# Tuning a nanobody against a Burkholderiales lipoprotein-sorting protein

Target, an outer membrane lipoprotein-sorting protein from Burkholderiales (possibly one domain of it): MGASAQDTPAPDLNLKVQRQSTTIGRDGVQRESRYTDRVYRRSGMVWTERDFPAALGASDTHGHEARQQGEHAGHAHSSTVGSPVWVQQAADGKIEVRMVWRQQRKVLAIDEAHYGNVGYGGSWNVAYWLVDPGSLARMEKAGPVSGGVQRYRLRQGESSITVDWDVAAQYARQIESRGPHGLTVSRMTAVSVPAPKVLPWKAIEGYEQGDYSDLLD

Starting nanobody: QVQLVESGGGLVQAGGSLRLSCAASGFTVSDYNMRWYRQAPGKEREWVAAIYKKRGRTYYADSVKGRFTISRDNAKNTVYLQMNSLKPEDTAVYYCNVKEFKKGLKRYDYWGQGTQVTVSA

Modelled complex:
Amino acid sequence: MGASAQDTPAPDLNLKVQRQSTTIGRDGVQRESRYTDRVYRRSGMVWTERDFPAALGASDTHGHEARQQGEHAGHAHSSTVGSPVWVQQAADGKIEVRMVWRQQRKVLAIDEAHYGNVGYGGSWNVAYWLVDPGSLARMEKAGPVSGGVQRYRLRQGESSITVDWDVAAQYARQIESRGPHGLTVSRMTAVSVPAPKVLPWKAIEGYEQGDYSDLLD
Amino acid sequence: QVQLVESGGGLVQAGGSLRLSCAASGFTVSDYNMRWYRQAPGKEREWVAAIYKKRGRTYYADSVKGRFTISRDNAKNTVYLQMNSLKPEDTAVYYCNVKEFKKGLKRYDYWGQGTQVTVSA
Repeated sequence: MGASAQDTPAPDLNLKVQRQSTTIGRDGVQRESRYTDRVYRRSGMVWTERDFPAALGASDTHGHEARQQGEHAGHAHSSTVGSPVWVQQAADGKIEVRMVWRQQRKVLAIDEAHYGNVGYGGSWNVAYWLVDPGSLARMEKAGPVSGGVQRYRLRQGESSITVDWDVAAQYARQIESRGPHGLTVSRMTAVSVPAPKVLPWKAIEGYEQGDYSDLLD
Repeated sequence: QVQLVESGGGLVQAGGSLRLSCAASGFTVSDYNMRWYRQAPGKEREWVAAIYKKRGRTYYADSVKGRFTISRDNAKNTVYLQMNSLKPEDTAVYYCNVKEFKKGLKRYDYWGQGTQVTVSA
């Protein structure tokens, strides 16, 4: 178990996180999904936002990516995939999820009913550590720590998961999952990047507040 | 002063129905998003349903979808939770909630006293 994670405060992180999956459907067609986020971790908070490529997105989008041109497909106005999501944990353990609607200069409180609509999976641990550290206790260590990384593995039948855990910085540097027969392969890779010159949660201090219903026209 | 008063709880057999009421004062329910939460003994309070000020749209936790209906009566300034097909796992104290946004990205929650719902096998 990550006892050292609880005994040692988690360091600040500035990450570029790429997620990629390949699925072979029943029709034999291979489909790829690829997207990148910027993730900023600080004490008691994590900020995640989609890192959009300058050209056409090469990733399979899980809802709707709008270009900054204000594009509106009939249903896309309520789609928030890729917008910044700011998750904070209070000292009492309560979770505040906010989405930043930059076009309207609003910060929207997100109820539990709408976590999925803004891309928050519902797990503080997964958002904050990029893996639930408690899940590592159910996995086997695969070799010694090398380059500051402890590898963990779990096989369940023909499925497998490998996690590369950064011991000092306390986050998952890489997660690879393989489904039965290799029909689904997923990979998450996190690399450190320089801190932003302007902290994004400071840049929104003048924004108006609202809630998810502001997106429901 | 904001006040929320829940009522309508009670003991009911599994498969039964109850209708909870939340009478509000100090504000107009149609101007705010209104919510029901519940808390079972020894568990964290969990969200159950919401009715939004915009168009009265409603949302439900997966565990109650298709069984519970939230509604409001603006003339009575009251929010309802109709609970059908009740199960023992629905046993909890049910709370009405409204949230007020404050300056500086702060939020204040108002809660009623709660009303007990007990579903026997």

The site combines acidic target residues (Asp111, Asp211, Asp217) with nonpolar ones (Trp86, Val107, Ala113, Leu216). From the binder's CDR1, Asn33 hydrogen-bonds to Asp211 and Arg35 forms a salt bridge with Asp111. In CDR2, Tyr52 hydrogen-bonds to Asp111 and His114, while Lys54 pairs with Asp217. CDR3 lies against the target strand around Gln209, with its Leu105 resting on Trp86 and Val107.

All structures and binding outcomes here are computed, not measured. Numbering is sequential along each chain and follows no antibody scheme. Each step makes replacements in the best binder so far, called the template.

## Step 1: Y59P + F101W

Predicted affinity improves after Y59P + F101W, and the pair becomes the template. In CDR2, Tyr59 lies against target Ala113 and His114, which proline only grazes. In CDR3, tryptophan keeps the phenylalanine's contacts with target Ala109 and Gly210 and trades Asp211 for Gln209. Elsewhere, binder Trp47 gains contact with Asp111, and binder Leu105 with Glu205. This step alone cannot say which replacement helps.

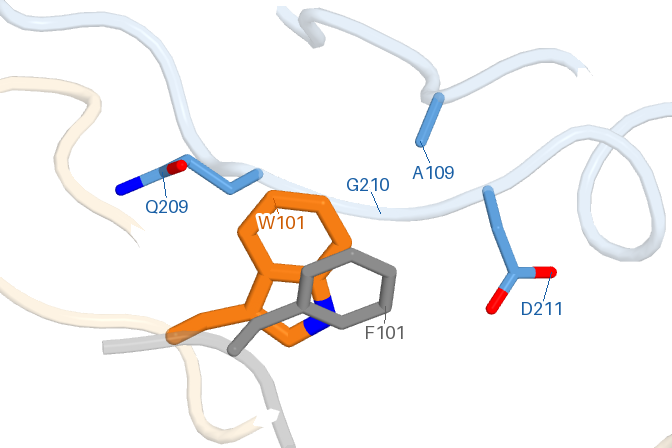
F101W beside target Ala109, Gln209, Gly210 and Asp211, with the old side chain gray, the new one orange and target residues blue. Dashes in these pictures mark polar contacts in a single prediction; the description keeps to bonds found in a majority of the models.

## Step 2: P59S

The modelled effect of P59S is a large loss of target engagement, so proline stays. Pro59 only brushes target Ala113 and His114, yet the serine variant has no reliable placement on the target. Such light contacts do not explain the loss. Perhaps the more flexible serine supports the local structure less well than either proline or the original tyrosine.

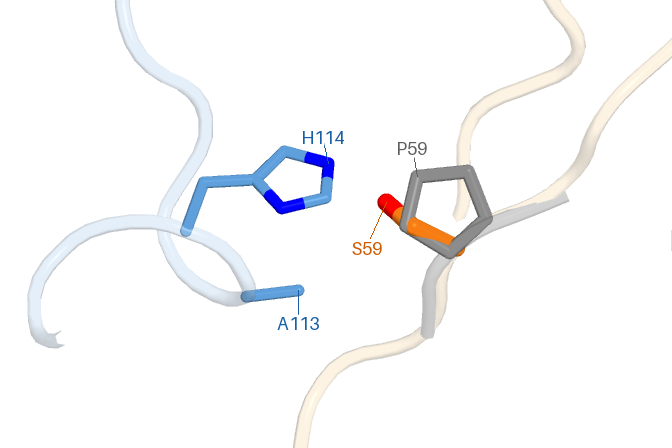
P59S laid onto the earlier design's pose, near target Ala113 and His114.

## Step 3: K103T

Judged against the template, K103T weakens predicted binding and is dropped. Neither lysine nor threonine at this CDR3 position makes a lasting contact with the target, so the contacts offer no explanation. An effect on loop shape or overall charge is possible.

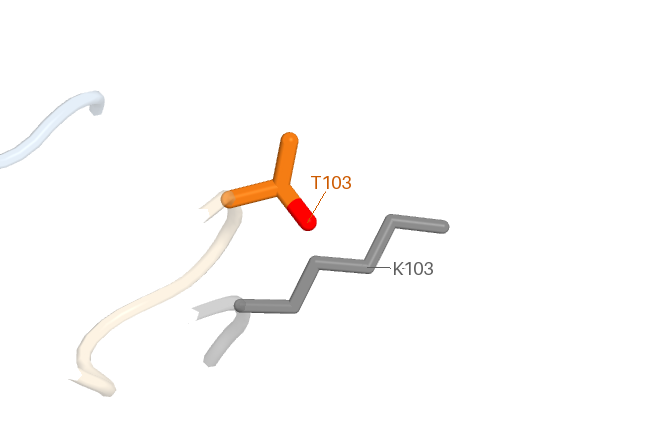
K103T, with no target residue close enough to be drawn.

## Step 4: W101S

W101S is predicted to be a strongly affinity-reducing change, and the template stands. Trp101 covers target Ala109, Gln209 and Gly210, whereas with serine the binding arrangement becomes uncertain. Glycine leaves its backbone accessible to a flat ring, and a small polar side chain probably cannot cover that surface.

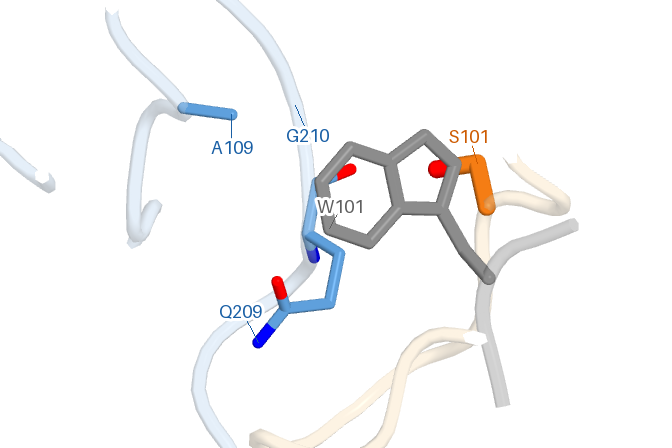
W101S with target Ala109, Gln209 and Gly210.

## Step 5: Y52I

Computed affinity falls sharply after Y52I, so tyrosine is retained. In the template, this CDR2 residue hydrogen-bonds to target Asp111 and His114 and leans on Ser213. The isoleucine variant yields no dependable complex. Its branched side chain lacks both the hydroxyl and the ring's reach, and either loss could matter.

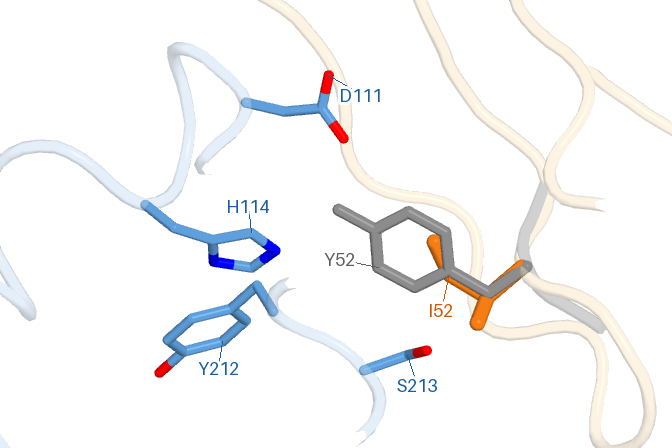
Y52I laid onto the earlier design's pose, among target Asp111, His114, Tyr212 and Ser213.

## Step 6: R35D

The expected effect of R35D is much poorer engagement than the template's, and it is discarded. Arg35 in CDR1 rests against target Asp111 and forms a salt bridge with it. The variant cannot be placed with confidence. Aspartate would remove that pairing and bring a negative charge toward an acidic patch, a likely reason for the loss.

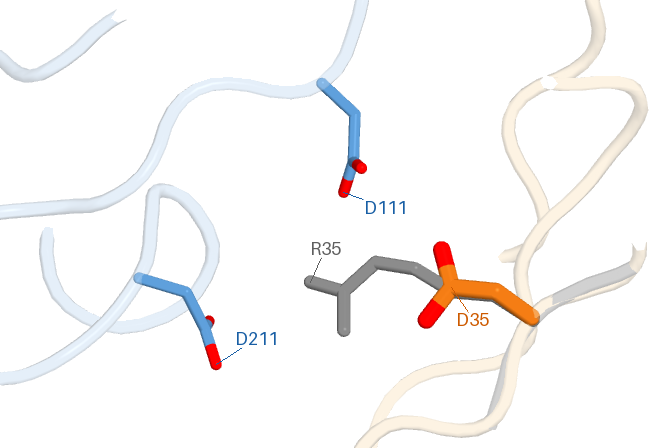
R35D laid onto the earlier design's pose, with target Asp111 and Asp211.

## Step 7: W101F

Compared with the template, W101F confers better predicted binding and is carried forward. Tryptophan touches target Ala109, Gln209 and Gly210, while the restored phenylalanine keeps only Gln209 in this model. Binder Arg107 also gains contact with target Arg98. The smaller ring may let CDR3 settle better, though the contacts do not establish that.

The template now differs from the start only by Y59P, so the gain in step 1 can be credited to the proline.

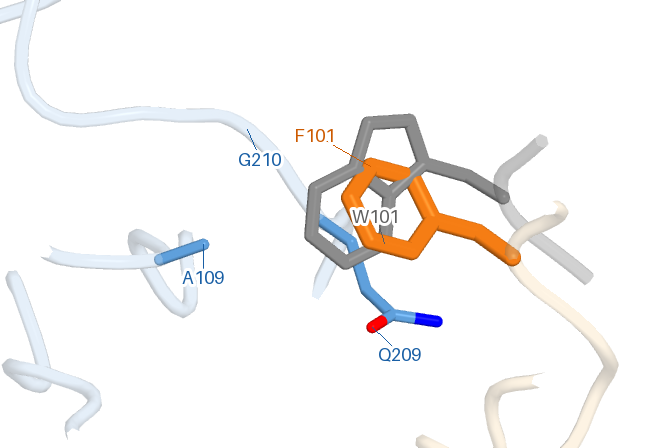
W101F next to target Ala109, Gln209 and Gly210.

## Step 8: Y52R

In the modelled complex, Y52R is a heavily affinity-reducing replacement and is not kept. Tyr52 here hydrogen-bonds to target Asp111 and sits against His114 and Ser213. Arginine might seem a natural partner for the aspartate, but no convincing binding mode emerges. Positive charge apparently cannot substitute for a rigid ring tipped with a hydroxyl.

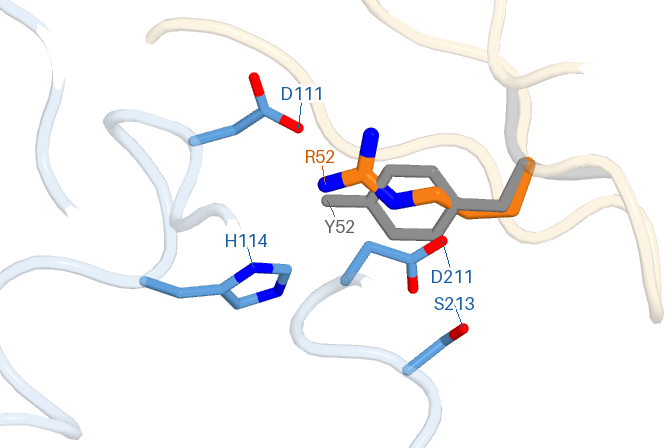
Y52R laid onto the earlier design's pose, with target Asp111, His114, Asp211 and Ser213.

## Step 9: Y52D + K99R

Predicted affinity after Y52D + K99R is far lower, leaving the template unchanged. Aspartate would put a negative charge where Tyr52 bonds to target Asp111. In CDR3, Lys99 forms a salt bridge with target Glu96 while lying near the like-charged Lys94, and arginine keeps that charge in a bulkier form. The variant's position on the target is unresolved. Earlier results make Y52D the likelier cause, but K99R is not tested separately.

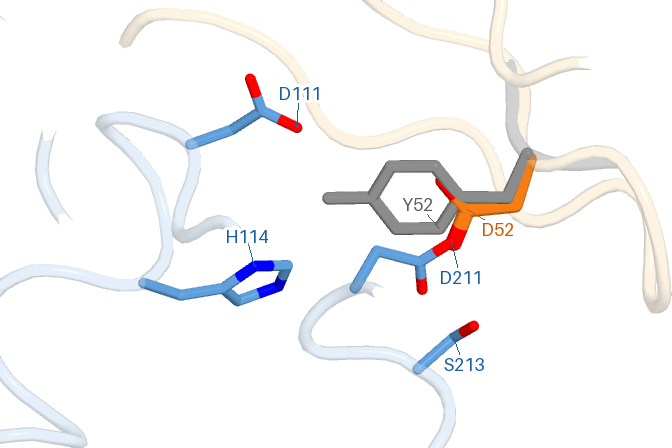
Y52D laid onto the earlier design's pose, beside target Asp111, His114, Asp211 and Ser213.

## Step 10: Y52L

The computed effect of Y52L is a steep drop in engagement, so Tyr52 remains. Leucine could in principle offer some packing against target His114 and Ser213, but it cannot reproduce the hydrogen bond to Asp111, and the variant finds no well-defined fit. Hydrophobic bulk alone seems insufficient here.

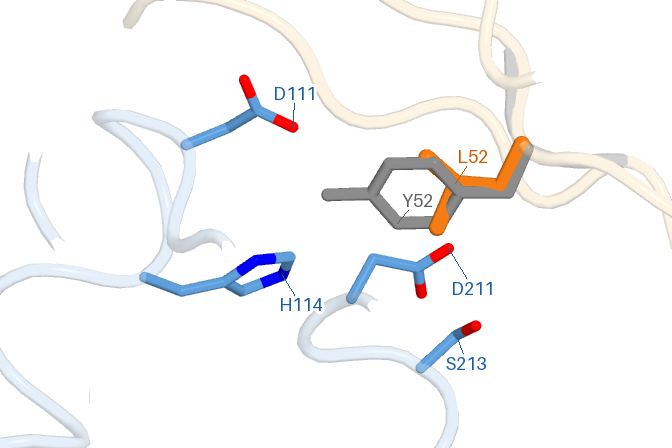
Y52L laid onto the earlier design's pose, near target Asp111, His114, Asp211 and Ser213.

## Step 11: L105Y + D109P

Against the template, L105Y + D109P greatly diminishes predicted binding, and neither CDR3 replacement is kept. Leu105 nestles among target Trp86, Val107, Ile204, Glu205 and Gln209, with its backbone hydrogen-bonded to Arg98. Binder Asp109 forms a salt bridge with target Lys94, although it also lies near the acidic Glu96.

The variant gives no trustworthy structure of the complex. Tyrosine may crowd the leucine's niche, while proline removes a charge pair and restricts the backbone. Their effects cannot be separated.

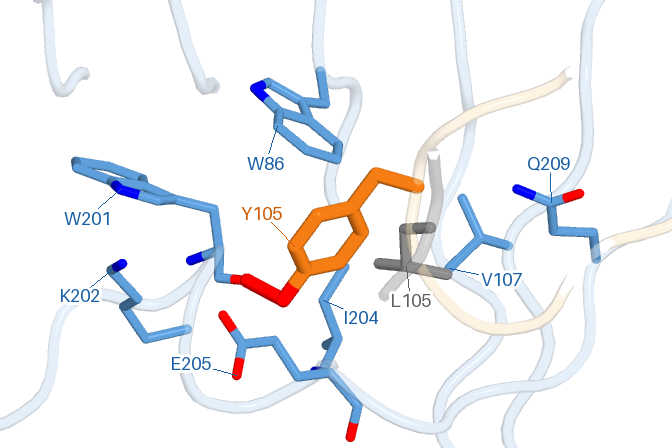
L105Y among target Trp86, Val107, Trp201, Lys202, Ile204, Glu205 and Gln209.

## Step 12: R107Q

R107Q is predicted to be an affinity-enhancing change and joins the template. Arg107 in CDR3 forms a salt bridge with target Glu96 but also presses against the positively charged Arg98. Glutamine gives up the bridge and keeps the Arg98 contact, and framework Tyr37 now touches target Lys94. Relief from repulsion plausibly outweighs the lost pairing on this patch of mixed charge.

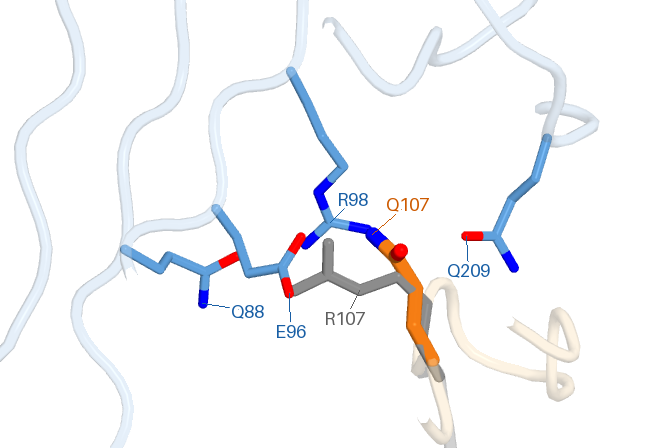
R107Q with target Gln88, Glu96, Arg98 and Gln209.

## Step 13: K53A + P59S

Modelled affinity drops steeply after K53A + P59S, and both CDR2 replacements are set aside. Lys53 has no persistent target contact and Pro59 only skims target Ala113 and His114, so direct contacts do not explain why the variant lacks a clear placement. P59S alone does similar harm in step 2 and could account for this result, leaving the role of K53A unknown.

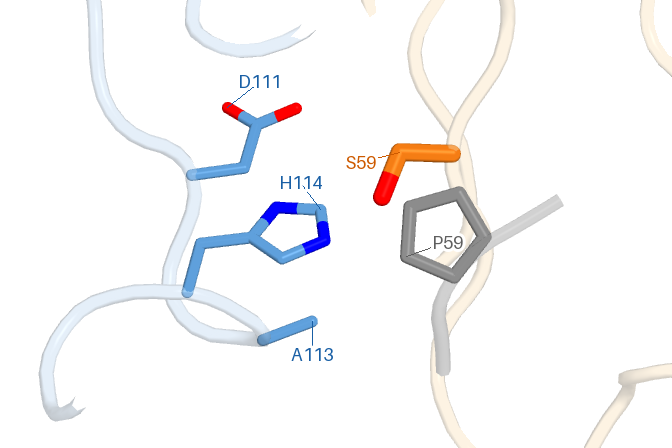
P59S near target Asp111, Ala113 and His114.

## Step 14: N33Y + R35N

The predicted effect of N33Y + R35N is much weaker engagement, so the template holds. In CDR1, Asn33 hydrogen-bonds to target Asp211 and Arg35 pairs with target Asp111. No reliable arrangement appears with both replaced. Tyrosine may be too large at 33, and asparagine at 35 is short and uncharged, but neither can be singled out.

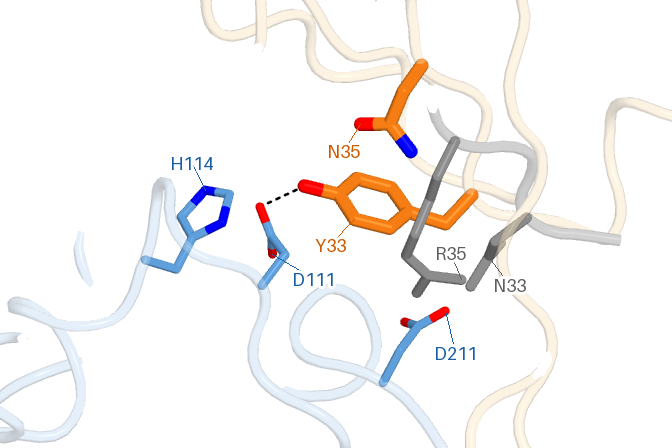
N33Y + R35N with target Asp111, His114 and Asp211.

## Step 15: R35K + Q107P

Relative to the template, R35K + Q107P confers far poorer computed binding and is rejected. The starting contacts are Arg35 with target Asp111 and Gln107 with target Arg98, and the variant's pose is too uncertain to read. Lysine keeps the charge but lacks arginine's broad hydrogen-bonding group, while proline could distort CDR3. Whether lysine alone would serve at 35 remains open.

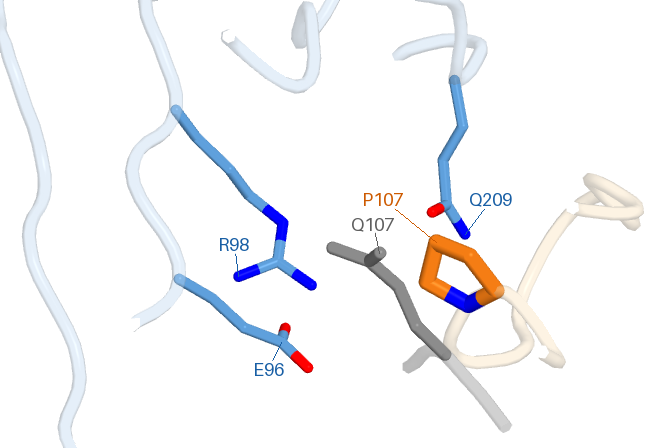
Q107P beside target Glu96, Arg98 and Gln209.

## Step 16: Y52R + F101E

The Y52R + F101E variant is expected to reduce affinity greatly and is not adopted. The binder takes a different pose. Where Tyr52 engages target Asp111 and Ser213, arginine merely grazes Leu216 and Asp217. Where Phe101 lies on target Gln209 and Gly210, glutamate ends up near the like-charged Asp211. Y52R is already damaging alone, and this repulsion may add to the loss.

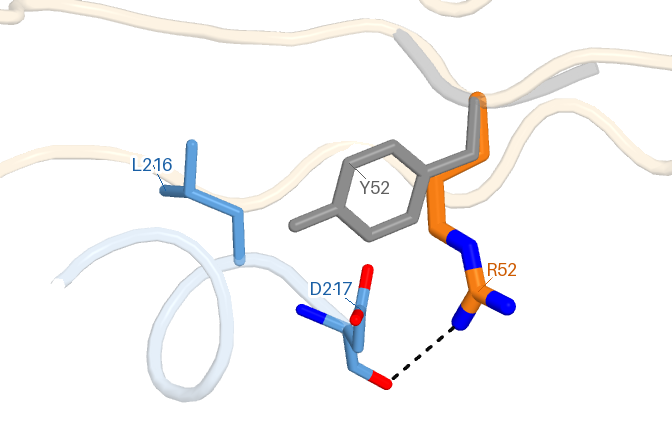
Y52R with the old binder laid onto the new pose, near target Leu216 and Asp217.

## What this target wants from a binder

The best design comes from step 12 and carries Y59P + R107Q, with position 101 back at phenylalanine. Its predicted binding is far better than the start's, and its interface is modelled with confidence.

Final sequence: QVQLVESGGGLVQAGGSLRLSCAASGFTVSDYNMRWYRQAPGKEREWVAAIYKKRGRTPYADSVKGRFTISRDNAKNTVYLQMNSLKPEDTAVYYCNVKEFKKGLKQYDYWGQGTQVTVSA

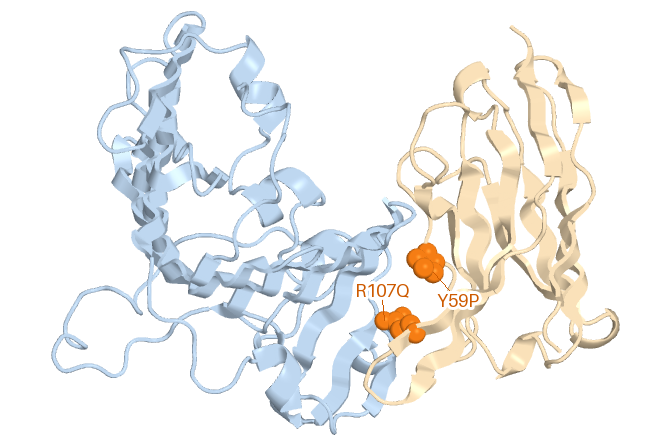
The whole final complex, with the target pale blue, the binder pale orange and the side chains that differ from the start as orange spheres.

The predictions favor a polar network around target Asp111, built from binder Arg35, Tyr52 and framework Trp47. Tyr52 has the strongest support, since isoleucine, leucine and arginine each fare far worse alone. Nearby, the model has binder Asn33 bonding to Asp211 and binder Lys54 pairing with Asp214 and Asp217, though neither is tested in isolation.

In CDR3, they favor an aromatic ring at 101 over target Gln209 and Gly210, with phenylalanine ahead of tryptophan, and neutral glutamine over arginine at 107, beside target Arg98. Binder Leu105 fills the niche at Trp86 and Val107, while binder Lys99 and Asp109 match target Glu96 and Lys94. These roles rest on modelled contacts and combined replacements. Binder Pro59 and Lys103 are also preferred despite little or no direct contact.

The predictions argue against an acid at 35, aliphatic or charged residues at 52, serine at 59 or 101, and threonine at 103. Proline at 107 or 109 and glutamate at 101 also deserve caution, although each appears only alongside another replacement.